The target is a glyoxalase from Burkholderiales.

Target sequence: MMPTIFVLDVPEFLPLVMHAQEVSELAVTGPRLGYYRIQSQGTITLHRKALGFKPAVWHGALTGGLIGQVEHFDNDELRIGELHKS

Starting binder: NKELEKLFEEILEELGIDLNKEGEVPEELKKMPEKNMEKIFSSSLSIIAKYLKKGKSKKEARESLRYIIKYISRNKKNLKIFLKVFKRKINQ

Backbone model:
């Protein structure tokens, strides 16, 4: 399954959505039912500092939900890969 | 862990969050596997706990947890996952 994240449509999280709209590998749709849907053909990699997010906004933005394999997550980086059946 | 639990209770009271209220969410979120959200919440709580223990970043810890609680309450599934992970953390 291709990696997907859902991000609430609130002003504080908009930089993440705008970033995704500028990255050719990421497909952004919505908002629908209050969430933007961001999907990749390969991986999703996000860098907190590149988004201009303070830690509070970073942790808040990532509560929306995701589909995929969490390969890495800390205070500075999120990386989500494809979800494979084992 | 009692410090993290006290902070959580203070934030719930401060925000006036109704844990039984839910908005409508995309169908994909209703069907998503829970395991990866557990990883996200576990990591976020571990980071917040480290901020609380170091002292110098207590304000950052409070704001991070506040943002999680504020925005997670809209999705009952994610809230349930978060609460499960949270209970594990405070019992460690």
């Amino acid at each position: 399954m291709m990696p997907t994240i859902f991000v609430l449509d609130v002003p504080e999280f908009l930089p993440l959505v705008m970033h995704a709209q500028e990255v050719s590998e990421l497909a952004v749709t919505g908002p629908r039912l209050g969430y933007y849907r961001i999907q990749s053909q390969g991986t999703i990699t996000l860098h907190r500092k590149a988004l201009g997010f303070k830690p509070a906004v970073w942790h808040g933005a990532l509560t929306g939900g995701l589909i995929g394999q969490v390969e890495h997550f800390d205070n500075d980086e999120l990386r989500i890969g494809e979800l494979h059946k084992s | 862990n009692k410090e993290l639990e006290k902070l959580f209770e203070e934030i719930l009271e401060e925000l006036g969050i109704d844990l039984n209220k839910e908005g409508e969410v995309p169908e994909e979120l209703k069907k998503m596997p829970e395991k990866n959200m557990e990883k996200i919440f576990s990591s976020s709580l571990s980071i917040i706990a480290k901020y609380l223990k170091k002292g110098k970043s207590k304000k950052e810890a409070r704001e991070s947890l506040r943002y999680i609680i504020k925005y997670i309450s809209r999705n009952k599934k994610n809230l349930k996952i978060f609460l499960k992970v949270f209970k594990r953390k405070i019992n460690q």

All structures and outcomes here were computed by a predictive model, not measured.

## Round 1: p.Ile47Lys and p.Ile72Val

Binder Ile47, in helix 3, lay against target His59, Asp74 and Asn75, while Ile72, in helix 4, touched target Thr63. With lysine and valine in their places, the design ranked about the same, and the starting binder remained the current lead. Lys47 kept only Asn75 and Val72 just grazed Thr63, suggesting that neither isoleucine was essential.

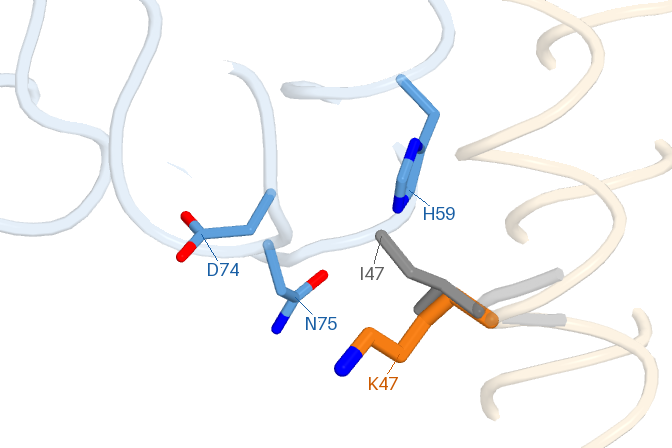
The p.Ile47Lys edit beside target His59, Asp74 and Asn75, with the old side chain gray, the new one orange and target residues blue. These views use one predicted model apiece and draw its polar contacts as dashes; only those that persist from model to model count as bonds in the text.

## Round 2: p.Pro33Asp and p.Ser64Ile

Binder Pro33 sat in a loop without lasting target contact, and Ser64, in helix 4, only brushed target Pro55, Ala56 and His59. The pair of edits ranked higher and was carried forward. Ile64 settled against all three residues, whereas Asp33 remained unengaged. Better filling of this helical patch probably explained the gain, although neither edit was tested alone.

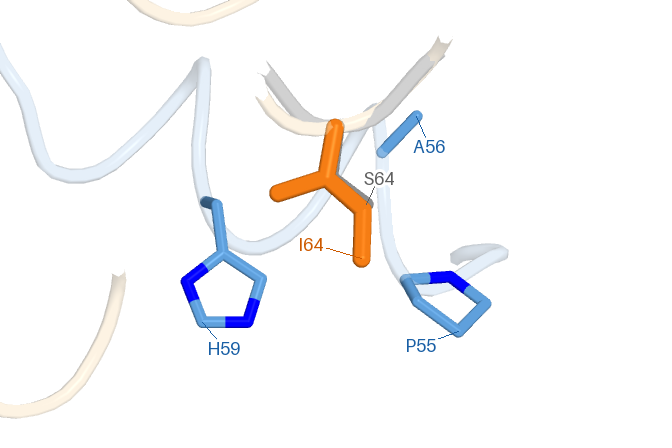
The p.Ser64Ile edit with target Pro55, Ala56 and His59.

## Round 3: p.Tyr67Glu

In binder helix 4, Tyr67 hydrogen-bonded to target Glu12 and rested against it, Ala56 and Val57. Glutamate left the ranking essentially unchanged and was not kept. It retained Ala56 but brought a like charge near Glu12. Binder Tyr71 picked up a hydrogen bond to Glu12, which may have compensated.

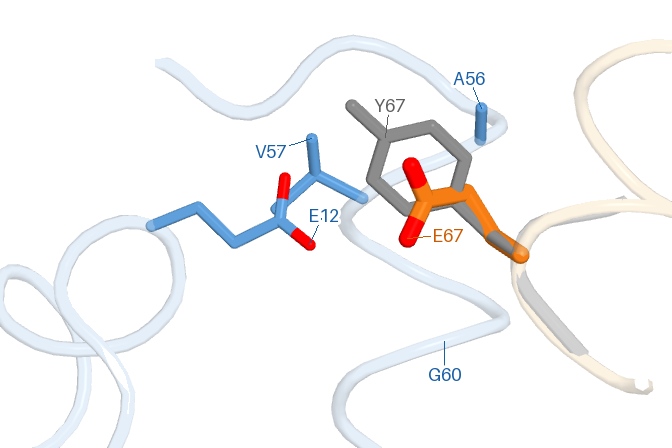
The p.Tyr67Glu edit with target Glu12, Ala56, Val57 and Gly60.

## Round 4: p.Glu24Pro and p.Asn36Ser

Binder loop residue Glu24 touched target Leu33. Asn36, in binder helix 3, hydrogen-bonded to target Gln69 and the backbone of Gly68 and Val70. The variant ranked level with the current lead, which stayed. Pro24 still met Leu33, and Ser36 kept only the Gly68 bond, so the rest of that network appeared dispensable.

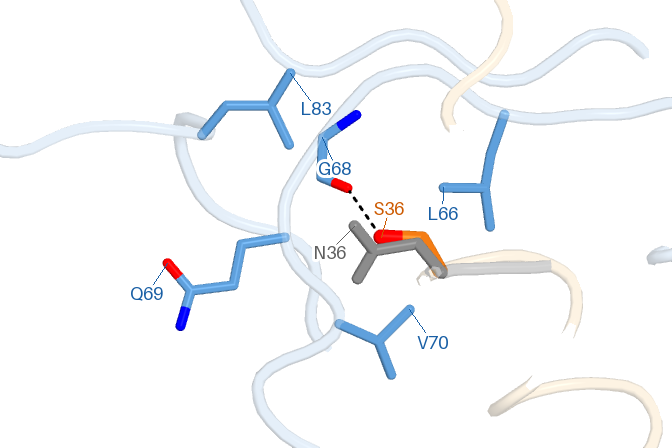
The p.Asn36Ser edit near target Gly68, Gln69 and Val70.

## Round 5: p.Ile40Val

From binder helix 3, Ile40 reached a hydrophobic patch of target Leu66, Val70 and Phe73. Shortening it to valine made no real difference to the ranking, and isoleucine stayed. Val40 touched only Phe73, which was perhaps enough at this position.

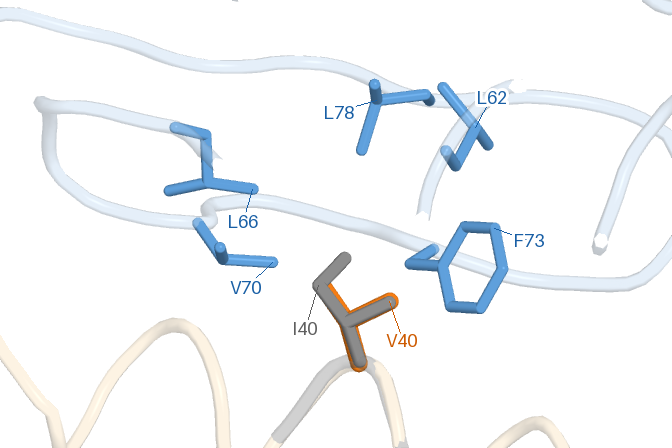
The p.Ile40Val edit near target Leu66, Val70 and Phe73.

## Round 6: p.Ile47Tyr and p.Asn78Arg

In the current lead, Ile47 touched target Asp74 and Asn75, and Asn78, in binder helix 5, hydrogen-bonded to the backbone of target Thr63. This variant ranked lower and was dropped. Tyr47 bonded to Asn75 and Arg78 to the backbone of target Gly64, but binder Tyr51 lost its own bond to Asn75 and binder Met32 left target Gly65. The larger side chains may have displaced more useful contacts than they supplied.

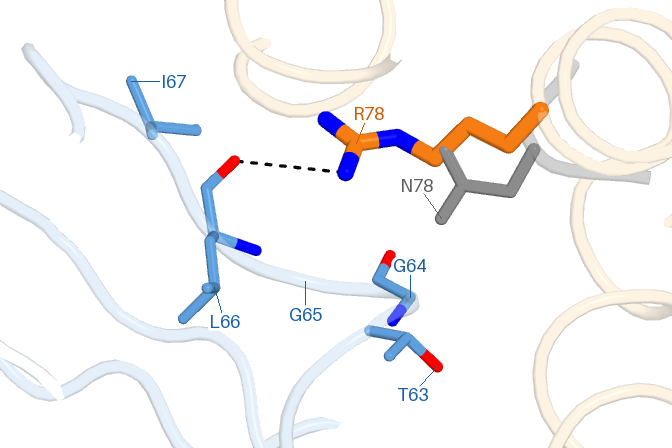
The p.Asn78Arg edit along target Thr63 to Ile67.

## Round 7: p.Ser44Trp and p.Tyr51Trp

Along binder helix 3, Ser44 hydrogen-bonded to target His59 and Tyr51 to target Asn75. The double tryptophan design ranked lower and was set aside. Trp44 kept the His59 bond and added contact with target Leu62, Thr63 and Phe73, while Trp51 touched target Pro55 and Asn75 without a hydrogen bond. Binder Asn36 lost its bonds to target Gln69 and Val70, so the extra bulk may have disturbed the seating of the helix.

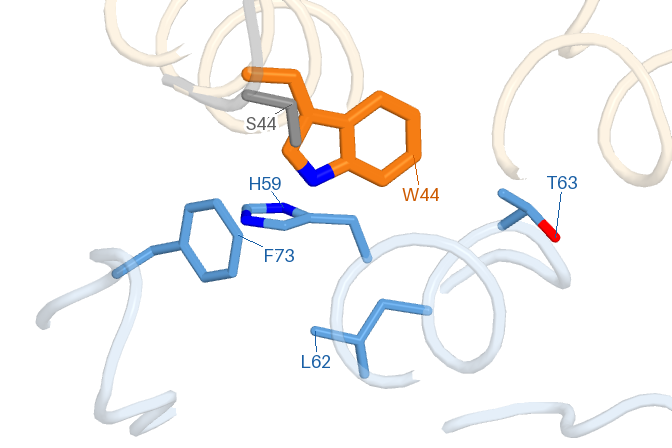
The p.Ser44Trp edit with target His59, Leu62, Thr63 and Phe73.

## Round 8: p.Ile47Leu and p.Ile64Leu

Leucine replaced binder Ile47, next to target Asp74 and Asn75, and binder Ile64, which covered target Pro55, Ala56 and His59. The result ranked lower, so both isoleucines stayed. Leu47 exchanged Asp74 for His59, and Leu64 held only His59. Since the side chains are isomers, branching probably mattered more than size.

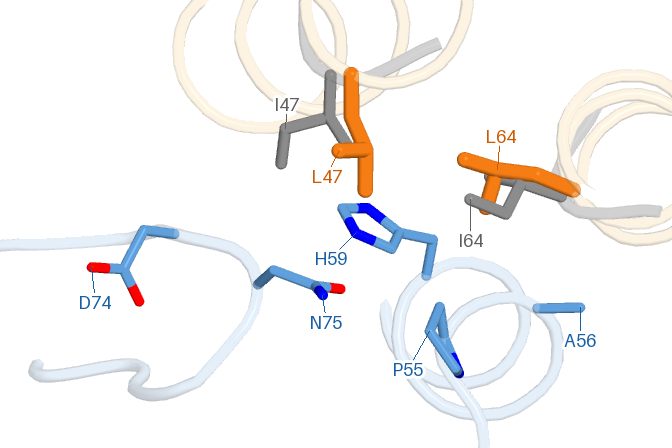
The p.Ile64Leu and p.Ile47Leu edits with target Pro55, Ala56, His59, Asp74 and Asn75.

## Round 9: p.Leu29Lys

Leu29, in binder helix 2, nestled against target Phe6, Tyr35 and Gly65. Lysine ranked lower and was discarded. It found no stable partner, and nearby binder Pro26 lost Phe6 and Tyr35 as well. A charged side chain likely suited this aromatic surface poorly, loosening the neighbouring loop.

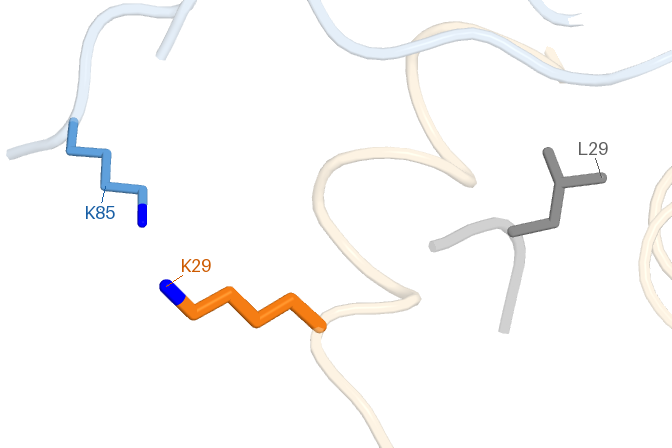
The p.Leu29Lys edit with target Lys85, the old binder overlaid on the new pose.

## Round 10: p.Ile68Thr

Binder Ile68, in helix 4, leaned on target His59 and Thr63. With threonine the design ranked lower, and the current lead stood. Thr68 scarcely reached either residue. It shares isoleucine's branching but is shorter and polar, which suggested a need for nonpolar reach here.

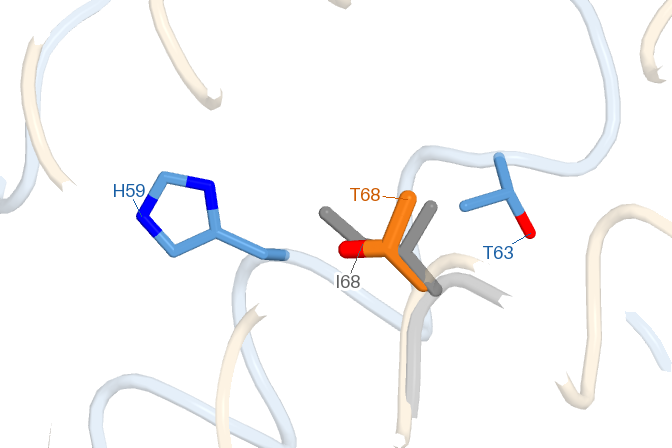
The p.Ile68Thr edit with target His59 and Thr63.

## Round 11: p.Asn36Ser and p.Ile47Leu

Two earlier edits returned together, at binder Asn36, bonded to target Gly68, Gln69 and Val70, and binder Ile47, beside target Asp74 and Asn75. The ranking hardly moved, and neither was adopted. Ser36 again kept the Gly68 bond, and Leu47 touched target His59 and Asn75. Tolerance of Leu47 here pointed to Leu64 as the likelier liability in round 8.

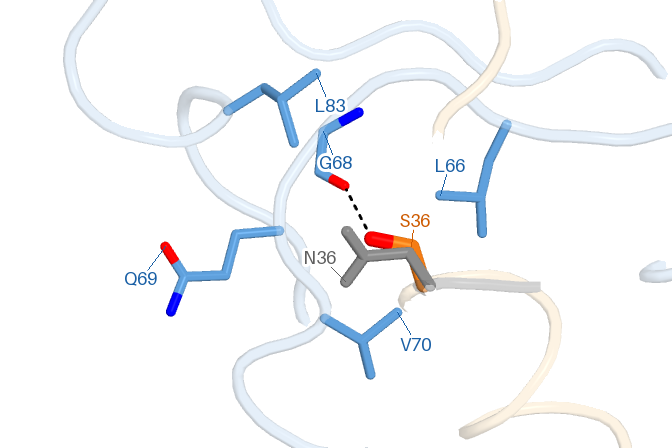
The p.Asn36Ser edit with target Leu66, Gly68, Gln69, Val70 and Leu83.

## Round 12: p.Glu24Met and p.Ser44Asn

Binder Glu24 lay on target Leu33, while binder Ser44 both hydrogen-bonded to target His59 and fitted against it. The combination ranked lower and went no further. Met24 preserved the Leu33 contact. Asn44 kept the bond but lost the close fit, and binder Phe41 came off target Thr63. As in round 7, enlarging Ser44 was a plausible cause, though neither round isolated it.

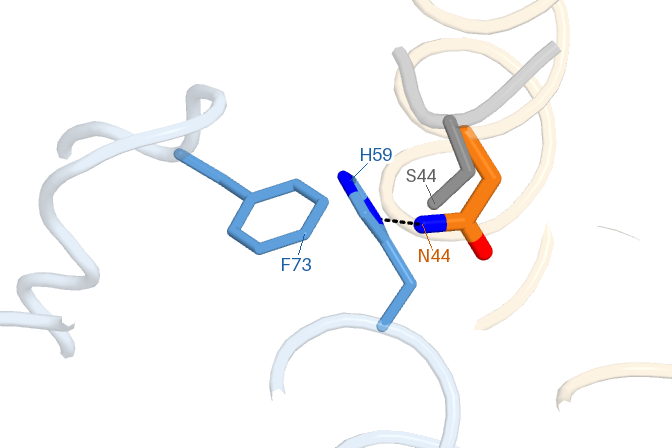
The p.Ser44Asn edit with target His59 and Phe73.

## Round 13: p.Tyr71Phe

Tyr71, in binder helix 4, sat against target Leu8, Val10 and Phe13. Removing its hydroxyl gave a comparable rank, and tyrosine was retained. Phe71 touched the same residues, implying that the ring did the work on this hydrophobic patch.

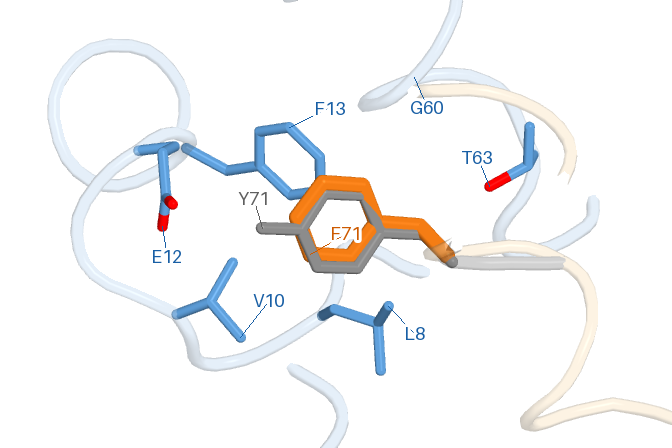
The p.Tyr71Phe edit near target Leu8, Val10, Glu12 and Phe13.

## Round 14: p.Ile72Ala

Binder Ile72, in contact with target Thr63, was cut back to alanine. This design ranked higher and became the current lead. Ala72 still touched Thr63, and binder Asn36, Met37 and Ile47 regained contact with target Leu66, Thr63 and His59, respectively, although hydrogen bonds to target Gln69 and Phe73 disappeared. Less bulk may have let the helices settle better. Valine in round 1, alongside another edit, was perhaps not small enough.

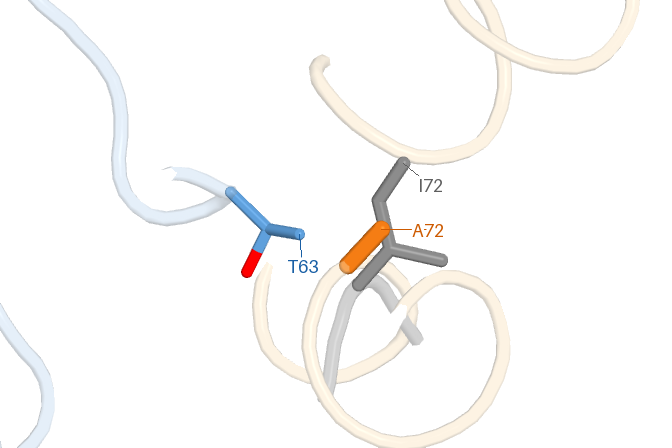
The p.Ile72Ala edit with target Thr63.

## Round 15: p.Leu29Met and p.Asn36Glu

Binder Leu29 rested on target Phe6, Tyr35 and Gly65, and binder Asn36 bonded to the backbone of target Gly68 and Val70. The variant ranked far lower and was rejected. Neither new residue held a lasting target contact. Methionine may have fitted the aromatic patch poorly, and glutamate's charged side chain cannot donate hydrogen bonds as asparagine and serine can, but their effects could not be separated.

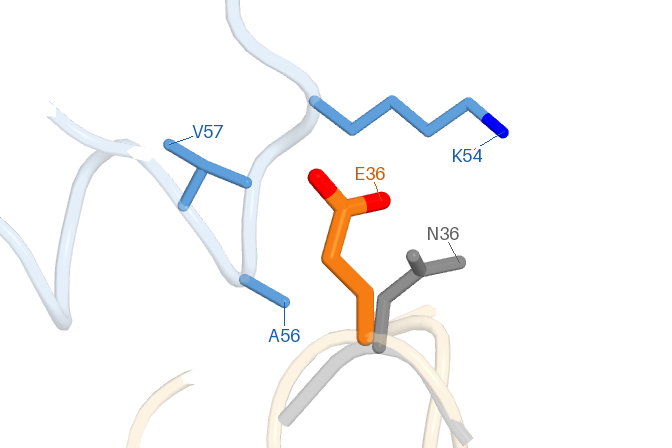
The p.Asn36Glu edit with target Lys54, Ala56 and Val57, the old binder overlaid on the new pose.

## Round 16: p.Tyr67Asp

Aspartate replaced binder Tyr67, which bonded to target Glu12 and also touched Ala56 and Val57. The design ranked on a par with the current lead and was not taken up. Asp67 kept Ala56 and sat near the like-charged Glu12. As in round 3, a new bond from binder Tyr71 to Glu12 may have offset the loss.

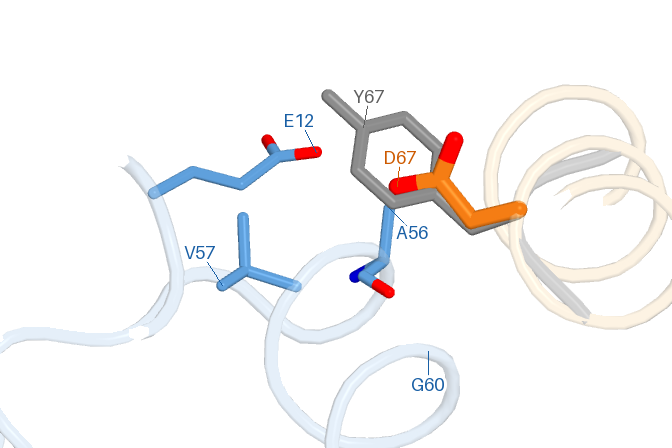
The p.Tyr67Asp edit with target Glu12, Ala56, Val57 and Gly60.

## What the target wants

The best design carried p.Pro33Asp, p.Ser64Ile and p.Ile72Ala. It ranked higher than the start, and its interface was predicted with confidence.

Final binder: NKELEKLFEEILEELGIDLNKEGEVPEELKKMDEKNMEKIFSSSLSIIAKYLKKGKSKKEAREILRYIIKYASRNKKNLKIFLKVFKRKINQ

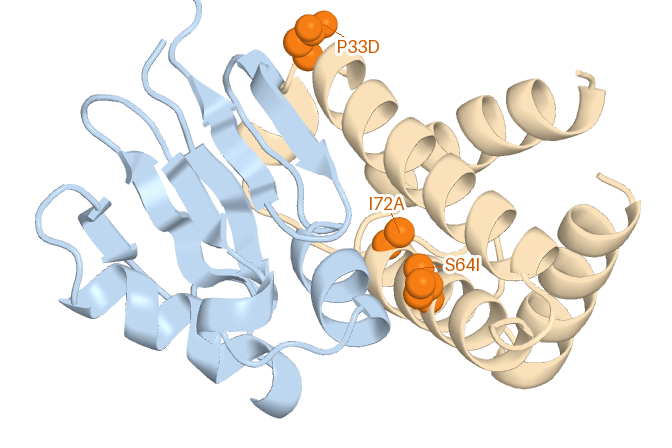
The final complex, with the target pale blue, the binder pale orange and side chains that differ from the start as orange spheres.

The predictions favored well-fitted nonpolar side chains on the binder: leucine at 29 against target Phe6 and Tyr35, isoleucine at 68 against target His59 and Thr63, and a small alanine at 72. Paired edits also pointed to isoleucine at 64, a small hydrogen-bonding residue at 44, and a neutral hydrogen-bond donor at 36 facing the backbone of target Gly68. Tyrosine or phenylalanine served at binder position 71, and positions 24, 40, 47 and 67 tolerated some change.

The predictions disfavored lysine at binder position 29 and a shorter polar residue at 68. Among pairs, they disfavored added bulk at 44 and 51 or at 47 and 78, and above all methionine at 29 with glutamate at 36. Extra contacts from large side chains brought no benefit when neighbouring contacts gave way.